Interviewer: The target is an HK97 gp10 family phage protein from Propionibacteriales: MTSSRAEDARRRLELAEQQARREAGEAQVLIDEFVAEARRRGMPTVPLKARTLDGHLVKTDKRGWYLRQNHSIAIDEDVGYHYLVVPGGFMERIRGVQLPGTQPTLVIGRGGRDGETGYLREFLGWVLEGRVNQKD

The starting design is a 70-residue minibinder: NELEEMIKELEEEIKIVEEMMDKIGEMAKEGKDDKELLRKLHAIYAELIKARNPLGAQLLELEKALAAAQ

The predicted pose of the binder on its target:
């Protein structure tokens, strides 16, 4: 019984990961289209900053556009998707951090603490309309 | 009302995840000089975000359904 439950759990994890990869593929298409359009419109990139787990703002190695008003998520100019929370540390506050990228999703956030919940397509559209503040 | 009950249950699940995220932030402040700990906390934080995303998606759909029914 325990072995059968472990097999079922492993199978469900595999299916969930497969679905997440398909979702990420769909999200990446939207991100690619967004970057192409932002460049076509001449929308300037900004240096992206991240926040450490203990609350400090740090520089990163990426430039791009923030997707949300609280600057928690951004698209870099090389079409990377970034959740802007990093482990932190004293040296990271001085030197900054390198962003490894995050698997994108079609739904972002939720209301309240992290700002509004919505579909990735909506946030990308709002950025293109100039509705998301890009300055720190 | 069934939709309102489902929304309330989802909000409670999201709140639990967010309380765990707050705890991670507290632990990071206490262990700010321990790079290995900070990496582990960050990995857990990332998993909490992944767990929260589908709950947020479900909540958004239920809120739309409730608004359409009113």
């Amino acid at each position: 019984m325990t072995s059968s439950r472990a097999e079922d759990a492993r199978r469900r994890l595999e299916l969930a990961e497969q679905q997440a990869r398909r979702e990420a593929g769909e999200a990446q298409v939207l991100i690619d289209e967004f970057v192409a359009e932002a460049r076509r419109r001449g929308m300037p990139t900004v240096p992206l900053k991240a926040r450490t787990l203990d609350g400090h703002l740090v520089k990163t190695d990426k430039r791009g556009w923030y997707l949300r008003q609280n600057h928690s998520i951004a698209i870099d100019e090389d079409v990377g998707y970034h959740y802007l929370v990093v482990p932190g540390g004293f040296m990271e506050r001085i030197r900054g951090v390198q962003l490894p990228g995050t698997q994108p999703t079609l739904v972002i956030g939720r209301g309240g603490r992290d700002g509004e919940t919505g579909y990735l397509r909506e946030f990308l559209g709002w950025v293109l309309e100039g509705r998301v503040n890009q300055k720190d | 009302n069934e939709l309102e009950e489902m929304i309330k249950e989802l909000e409670e699940e999201i709140k639990i995840v967010e309380e765990m995220m707050d705890k991670i932030g507290e632990m990071a402040k206490e262990g700010k000089d321990d790079k290995e700990l900070l990496r582990k906390l960050h990995a857990i934080y990332a998993e909490l975000i992944k767990a929260r995303n589908p709950l947020g998606a479900q909540l958004l759909e239920l809120e739309k359904a409730l608004a359409a029914a009113q």

Where do they meet?

Designer: The binder's two helices lie mostly against target loops, around Leu53, Val85 to Pro87 and Val107 to Tyr119, and against the target's Tyr83 on a strand. All structures and outcomes here are predictions, with no measurements behind them.

Interviewer: The first round edits the binder's Leu60 to Gln. This helix 2 leucine rests against target Thr117 and Tyr119.

Designer: The predicted effect is negative, so the start remains the incumbent, our best design so far. The variant cannot be placed reliably on the target; perhaps a polar amide is a poor substitute for hydrophobic packing.

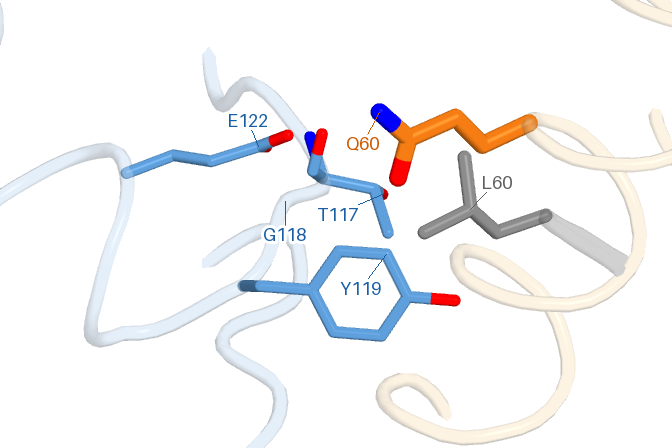
Leu60 to Gln, with the old side chain gray, the new one orange, and target Thr117, Gly118, Tyr119 and Glu122 blue. Dashes in these pictures mark polar contacts in a single prediction; only those that persist from model to model count as bonds in the text.

Interviewer: What about Arg52 to Ser, on helix 2? The arginine hydrogen-bonds to target Tyr83 and forms a salt bridge with Asp114.

Designer: A large predicted gain makes this the incumbent. Serine only brushes target Gly109 and Gly111, but binder Glu18 and Met21 now reach target Gly112 and Gly111, and binder Asn53 bonds to Tyr83. A small residue probably lets this glycine-rich loop settle closer.

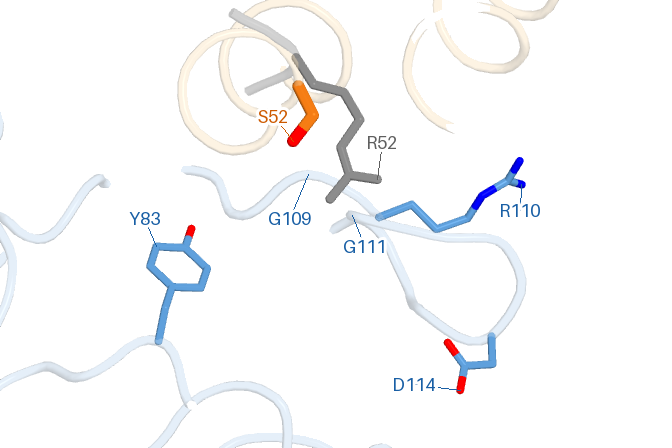
Arg52 to Ser, with target Tyr83, Gly109, Gly111 and Asp114.

Interviewer: Next come Lys32 to Gly, Leu41 to Lys and Asn53 to Asp. Lys32, in the binder's loop, grazes target Asp54 and Gly89. On helix 2, Leu41 grazes target Leu53, while Asn53 hydrogen-bonds to target Tyr83 and the Gly109 backbone.

Designer: Together they give a predicted loss. Asp53 keeps both bonds and touches target Thr105, Lys41 still grazes, and Gly32 has no lasting contact. Binder Leu38 loses target Pro87. Burying a charge may be costly, but no single edit can be blamed.

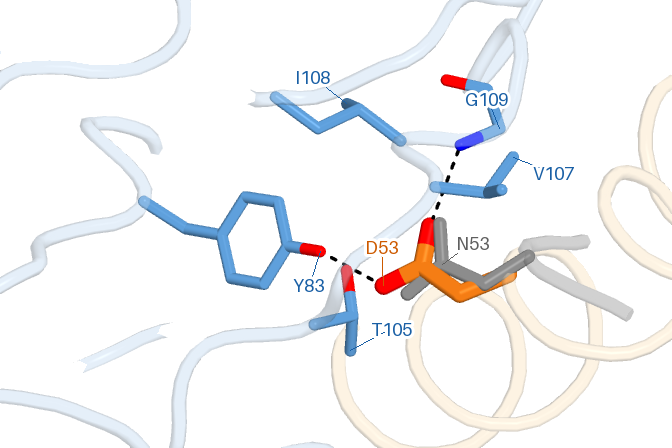
Asn53 to Asp, with target Tyr83, Thr105 and Gly109.

Interviewer: And Asp33 to Phe, Asn53 to Ser and Lys64 to His? Asp33 is off the interface, Asn53 has those two bonds, and Lys64 lies against and bonds to target Tyr119.

Designer: The predicted loss is large. Phe33 stays clear and His64 keeps the Tyr119 contacts, while Ser53 trades both bonds for one to the target's Val107 backbone. That makes the shorter serine the likeliest cause, though it is not isolated.

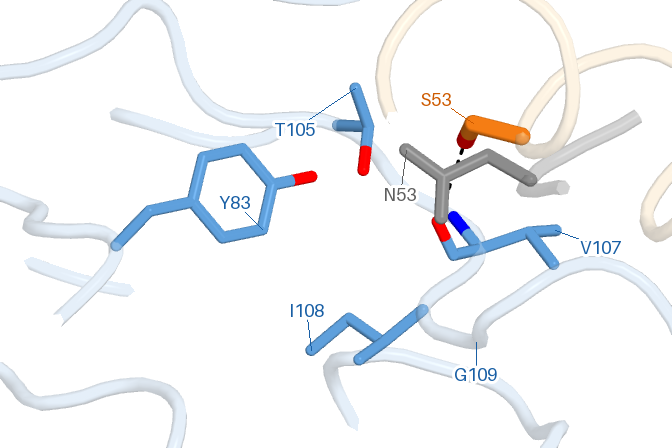
Asn53 to Ser, with target Tyr83, Val107 and Gly109.

Interviewer: How does Gly56 to Asn fare? This helix 2 glycine skims target Val107 and Thr117.

Designer: Its predicted effect is negative. Asn56 touches target Gly109 and bonds to Thr117, but binder Asn53 loses both hydrogen bonds. The added side chain seems to displace a more useful neighbor.

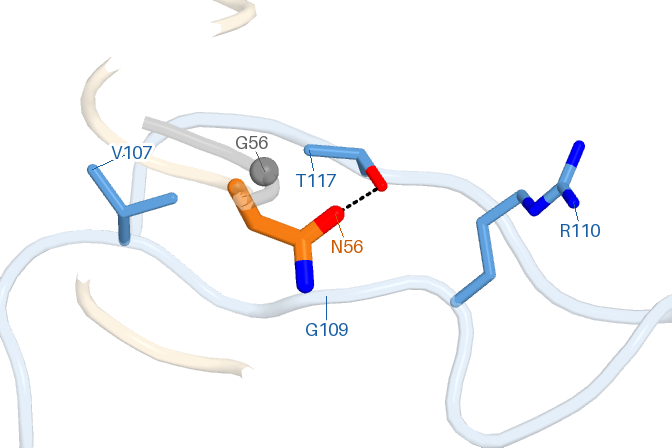
Gly56 to Asn, with target Val107, Gly109 and Thr117.

Interviewer: On helix 1, Lys29 leans on target Asp54. What does Lys29 to Met do?

Designer: The prediction is essentially unchanged, so the incumbent stays. Methionine makes the same contact, suggesting that the charge matters little.

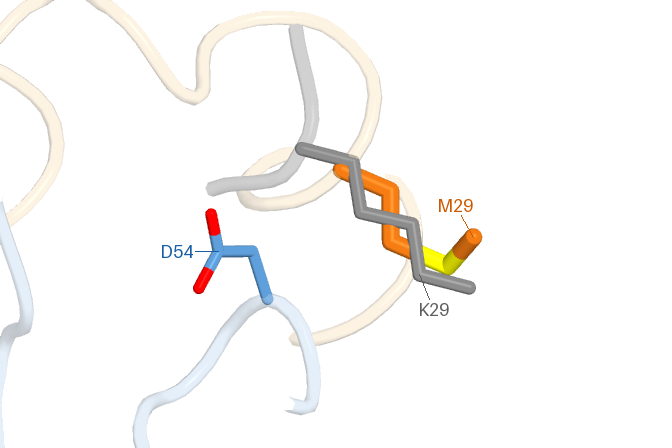
Lys29 to Met, beside target Asp54.

Interviewer: Then Lys15 to Glu, also on helix 1, where the lysine has no lasting target contact?

Designer: That brings a predicted gain and is carried forward. Glu15 forms a salt bridge with target Arg113, which binder Glu18 and Asp22 now also lie against. In this particular background, the edit may help seat the loop.

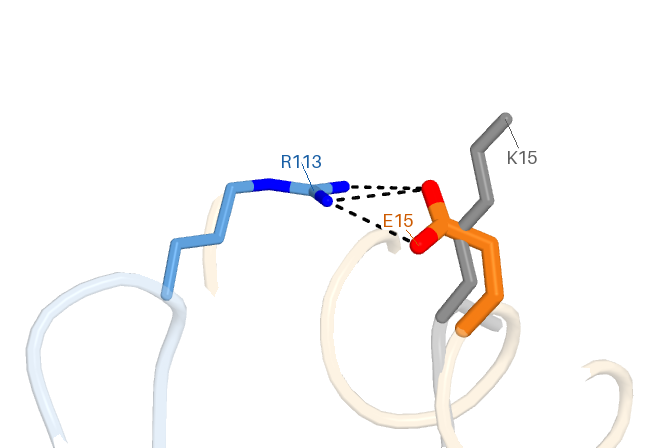
Lys15 to Glu, beside target Arg113.

Interviewer: Now Met6 to Gln, Glu18 to Gly and Pro54 to Tyr. Only Glu18 engages the target, pairing with Arg110 and Arg113 and touching Gly112.

Designer: The predicted effect is positive, and all three join the incumbent. Gln6 and Tyr54 make no stable contact, and Gly18 merely skims the loop. Target Arg110 now touches binder Ile14, pairs with Glu15 and bonds through its backbone to Ser52. Removing bulk may allow this, while replacing proline may steady helix 2; the contributions cannot be separated.

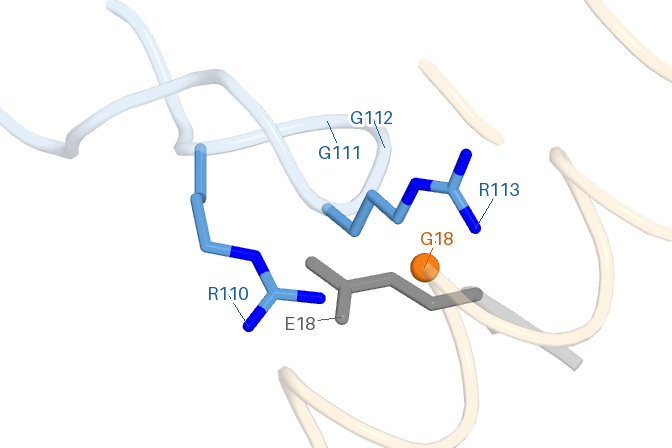
Glu18 to Gly, with target Arg110 through Arg113.

Interviewer: With Glu15 now paired to target Arg110, what follows from Glu15 to Val?

Designer: No real predicted change, and glutamate stays. Valine hardly reaches Arg110, so the salt bridge appears dispensable here.

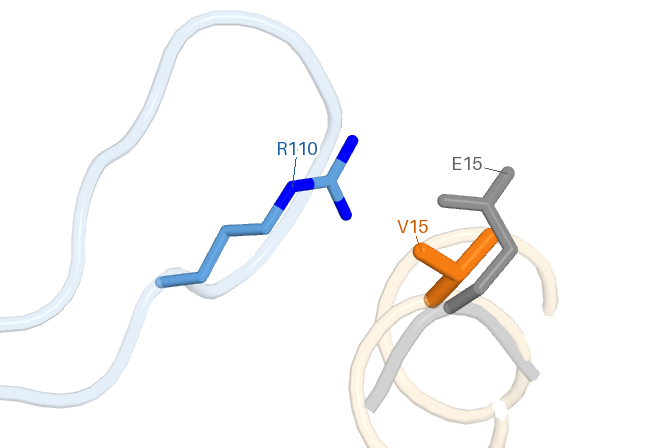
Glu15 to Val, beside target Arg110.

Interviewer: Consider Leu41 to Ala, Ser52 to Val and Ala57 to Thr. Leu41 grazes target Leu53, Ser52 bonds to the target backbone at Arg110 and Gly111, and Ala57 sits on target Val107.

Designer: This round is a predicted loss. Ala41 and Thr57 keep similar contacts, but Val52 presses on target Gly109 and Arg110 without hydrogen bonds, and binder Ile14 and Leu38 lose their contacts. The missing hydroxyl is a plausible cause, though the other edits may contribute.

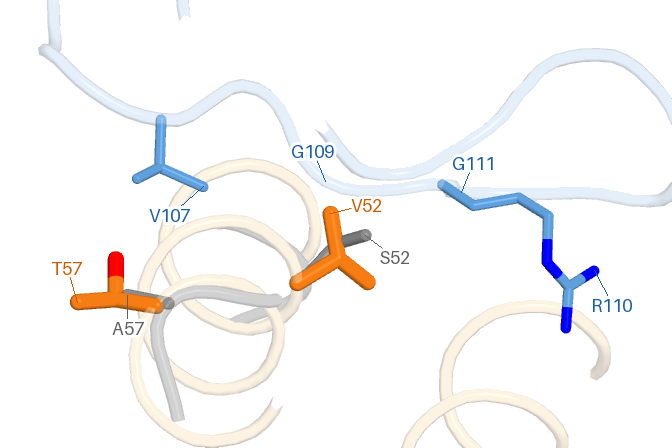
Ser52 to Val and Ala57 to Thr, with target Val107, Gly109, Arg110 and Gly111.

Interviewer: What of Ala28 to Lys? The helix 1 alanine sits against target Leu53 and Asp54.

Designer: The predicted effect is negative. Lysine only brushes Asp54, and binder Lys29 loses that contact, although binder Asp22 gains a bond to the target's Arg113 backbone. The spot probably lacks room for a long side chain, even one of complementary charge.

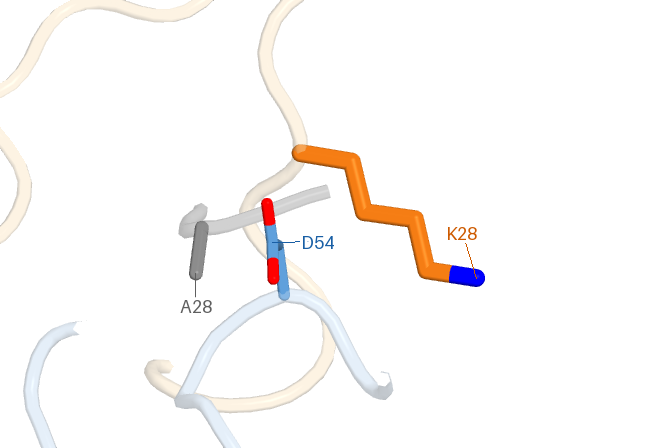
Ala28 to Lys near target Asp54, with the old binder laid onto the new pose.

Interviewer: And His42 to Met, on helix 2? Histidine bonds to the target's Val85 backbone and touches Val86 and Pro87.

Designer: The prediction is about level, so histidine stays. Methionine contacts all three plus target Leu53, while binder Leu38 loses Pro87. Broader hydrophobic packing may offset the lost bond.

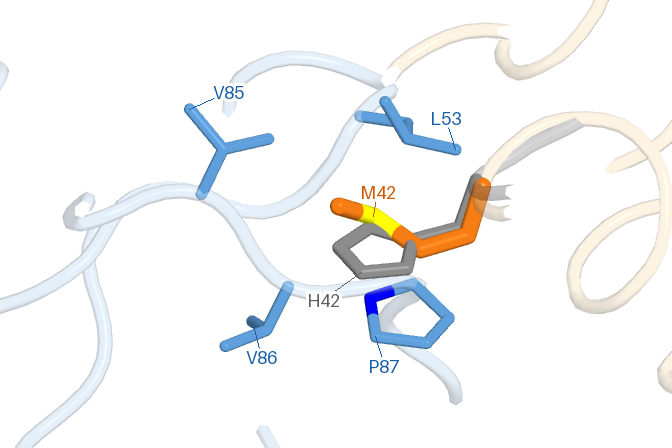
His42 to Met, with target Leu53, Val85, Val86 and Pro87.

Interviewer: Next are Ile24 to Val, Leu38 to Ile and Tyr45 to Trp. Ile24 touches target Leu53, Leu38 target Pro87, and Tyr45 target Leu53 and Val85.

Designer: The predicted effect is neutral, and none is kept. Val24 draws back, Ile38 holds Pro87, and Trp45 adds target Tyr83 to tyrosine's contacts. The patch seems to tolerate similar hydrophobic shapes, unless the effects cancel.

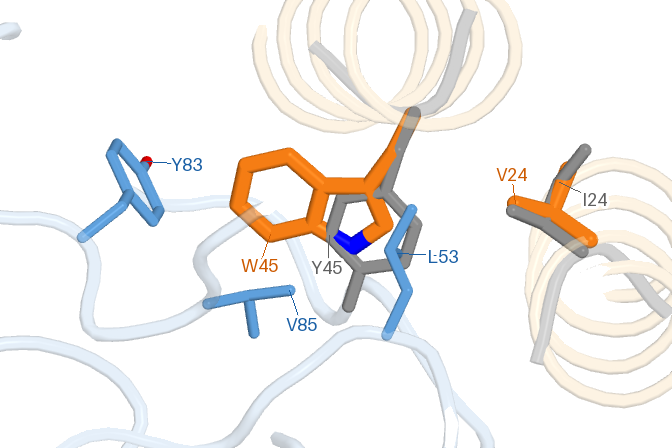
Tyr45 to Trp and Ile24 to Val, with target Leu53, Tyr83 and Val85.

Interviewer: What happens with Glu15 to Asp, shortening the partner of target Arg110?

Designer: Neither a predicted gain nor a loss. Aspartate still forms the salt bridge, so either length apparently fits.

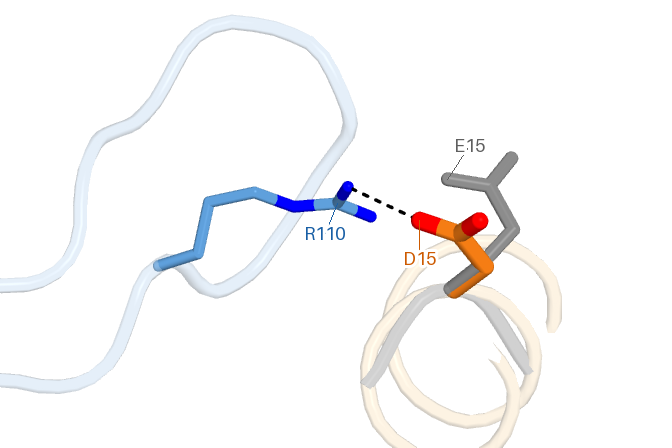
Glu15 to Asp, beside target Arg110.

Interviewer: And Glu15 to Trp, replacing that same partner with an aromatic ring?

Designer: The prediction scarcely moves. Tryptophan lies against target Arg110, suggesting there is room for bulk, but Glu15 remains.

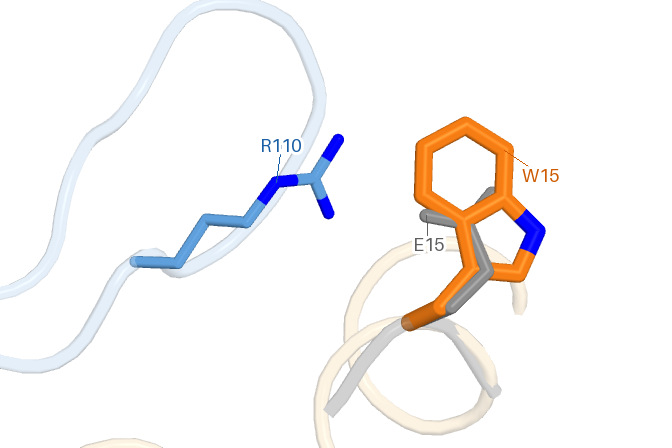
Glu15 to Trp, beside target Arg110.

Interviewer: How about Ala57 to Glu, where alanine rests on target Val107?

Designer: It is predicted to match the incumbent and is not kept. Glutamate retains Val107 while approaching the like charge of target Glu23, a repulsion that solvent may soften.

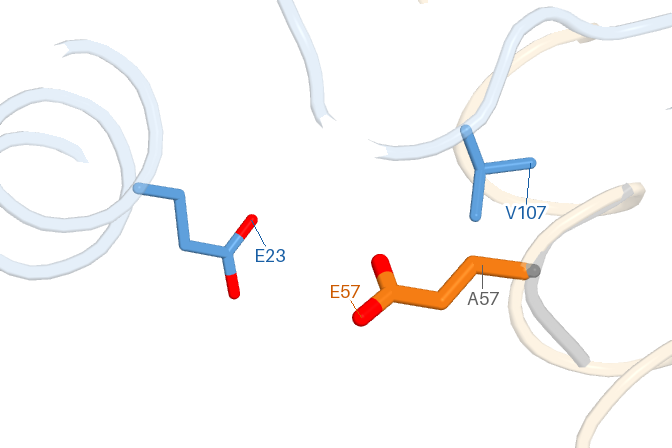
Ala57 to Glu, with target Glu23 and Val107.

Interviewer: Glu15 to Lys swaps the acid paired with target Arg110 for the starting residue. What results?

Designer: No appreciable predicted change, so the incumbent stands. Lysine only grazes Arg110. Glutamate's earlier advantage may have depended on its surroundings, which then included binder Glu18; the contacts do not settle this.

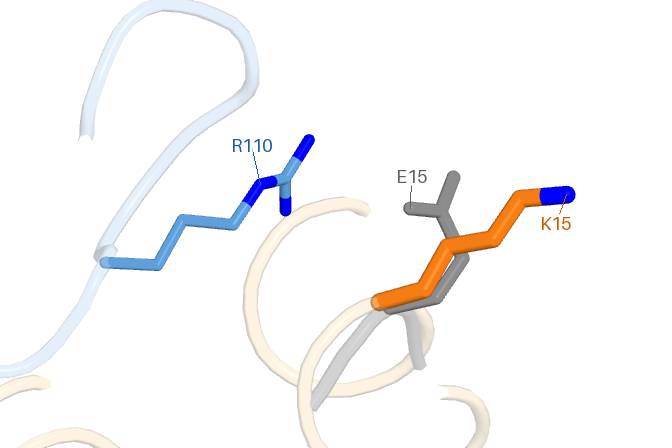
Glu15 to Lys, beside target Arg110.

Interviewer: Take Lys32 to Asn, Leu41 to Ile and Asn53 to Phe. The first two graze target Asp54 and Leu53 respectively, and Asn53 bonds to target Tyr83 and Gly109.

Designer: A large predicted loss follows. Asn32 loses contact and Ile41 meets target Leu53 more fully. Phe53 touches target Ile73, Tyr83, Thr105, Ile108 and Gly109 but makes neither bond, and binder Ser52 loses its bond to Arg110. The ring probably disrupts this polar network, though it is not tested alone.

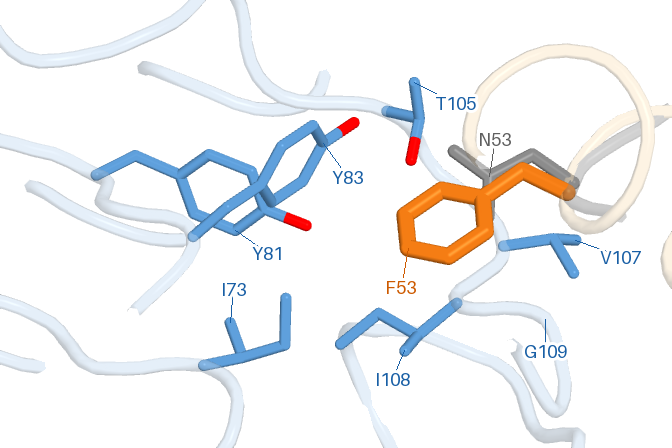
Asn53 to Phe, with target Ile73, Tyr83, Thr105, Ile108 and Gly109.

Interviewer: And Ile24 to Ala, where isoleucine lies against target Leu53?

Designer: The predicted effect is neutral, and isoleucine stays. Alanine no longer reaches the target, and binder Leu38 slips off target Pro87, so both contacts look secondary.

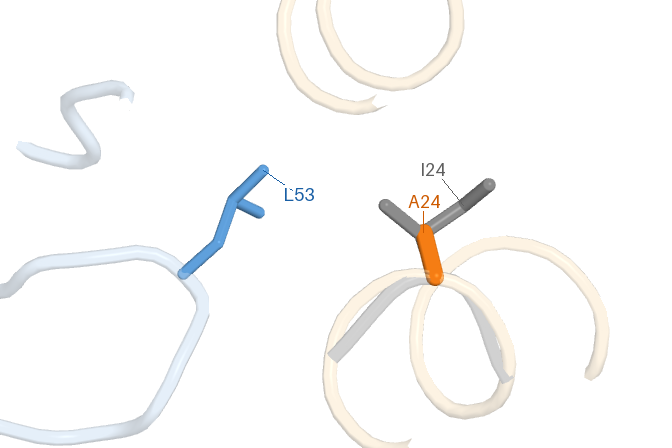
Ile24 to Ala, beside target Leu53.

Interviewer: Which design is best overall?

Designer: The incumbent with Gln6, Glu15, Gly18, Ser52 and Tyr54, which has a confidently modelled interface and a large predicted gain over the start: NELEEQIKELEEEIEIVGEMMDKIGEMAKEGKDDKELLRKLHAIYAELIKASNYLGAQLLELEKALAAAQ

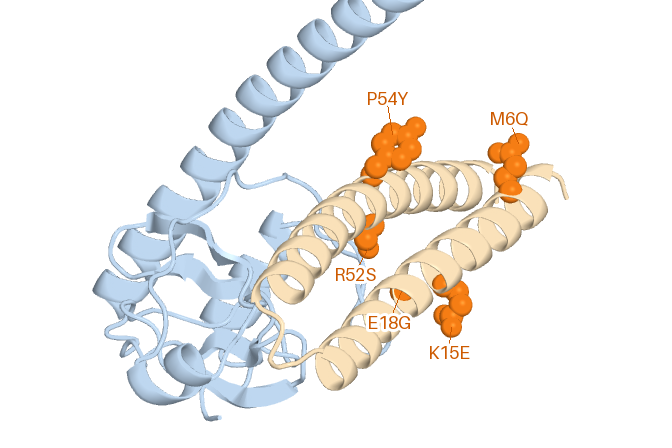
The final complex, with the target pale blue, the binder pale orange and side chains that differ from the start as orange spheres.

Interviewer: So what does this target want from a binder?

Designer: The predictions favor compact polar residues against its glycine-rich loop: binder Ser52 bonding to the backbone, and Asn53 linking target Gly109 and Tyr83. They favor keeping binder Ala28 and Gly56 small, and Leu60 hydrophobic against target Thr117 and Tyr119. Binder Gln6, Gly18 and Tyr54 are supported only as a group.

Binder positions 42 and 45 cover the patch around target Leu53 and Val85, accepting histidine or methionine at the first and a large aromatic at the second. Position 29 accepts methionine, and position 15 is permissive in the final background.

The predictions disfavor arginine at 52, lysine at 28, asparagine at 56 and glutamine at 60, along with every combination tried that replaces Ser52 or Asn53. Above all, they argue against adding contacts at the expense of those two residues' hydrogen bonds.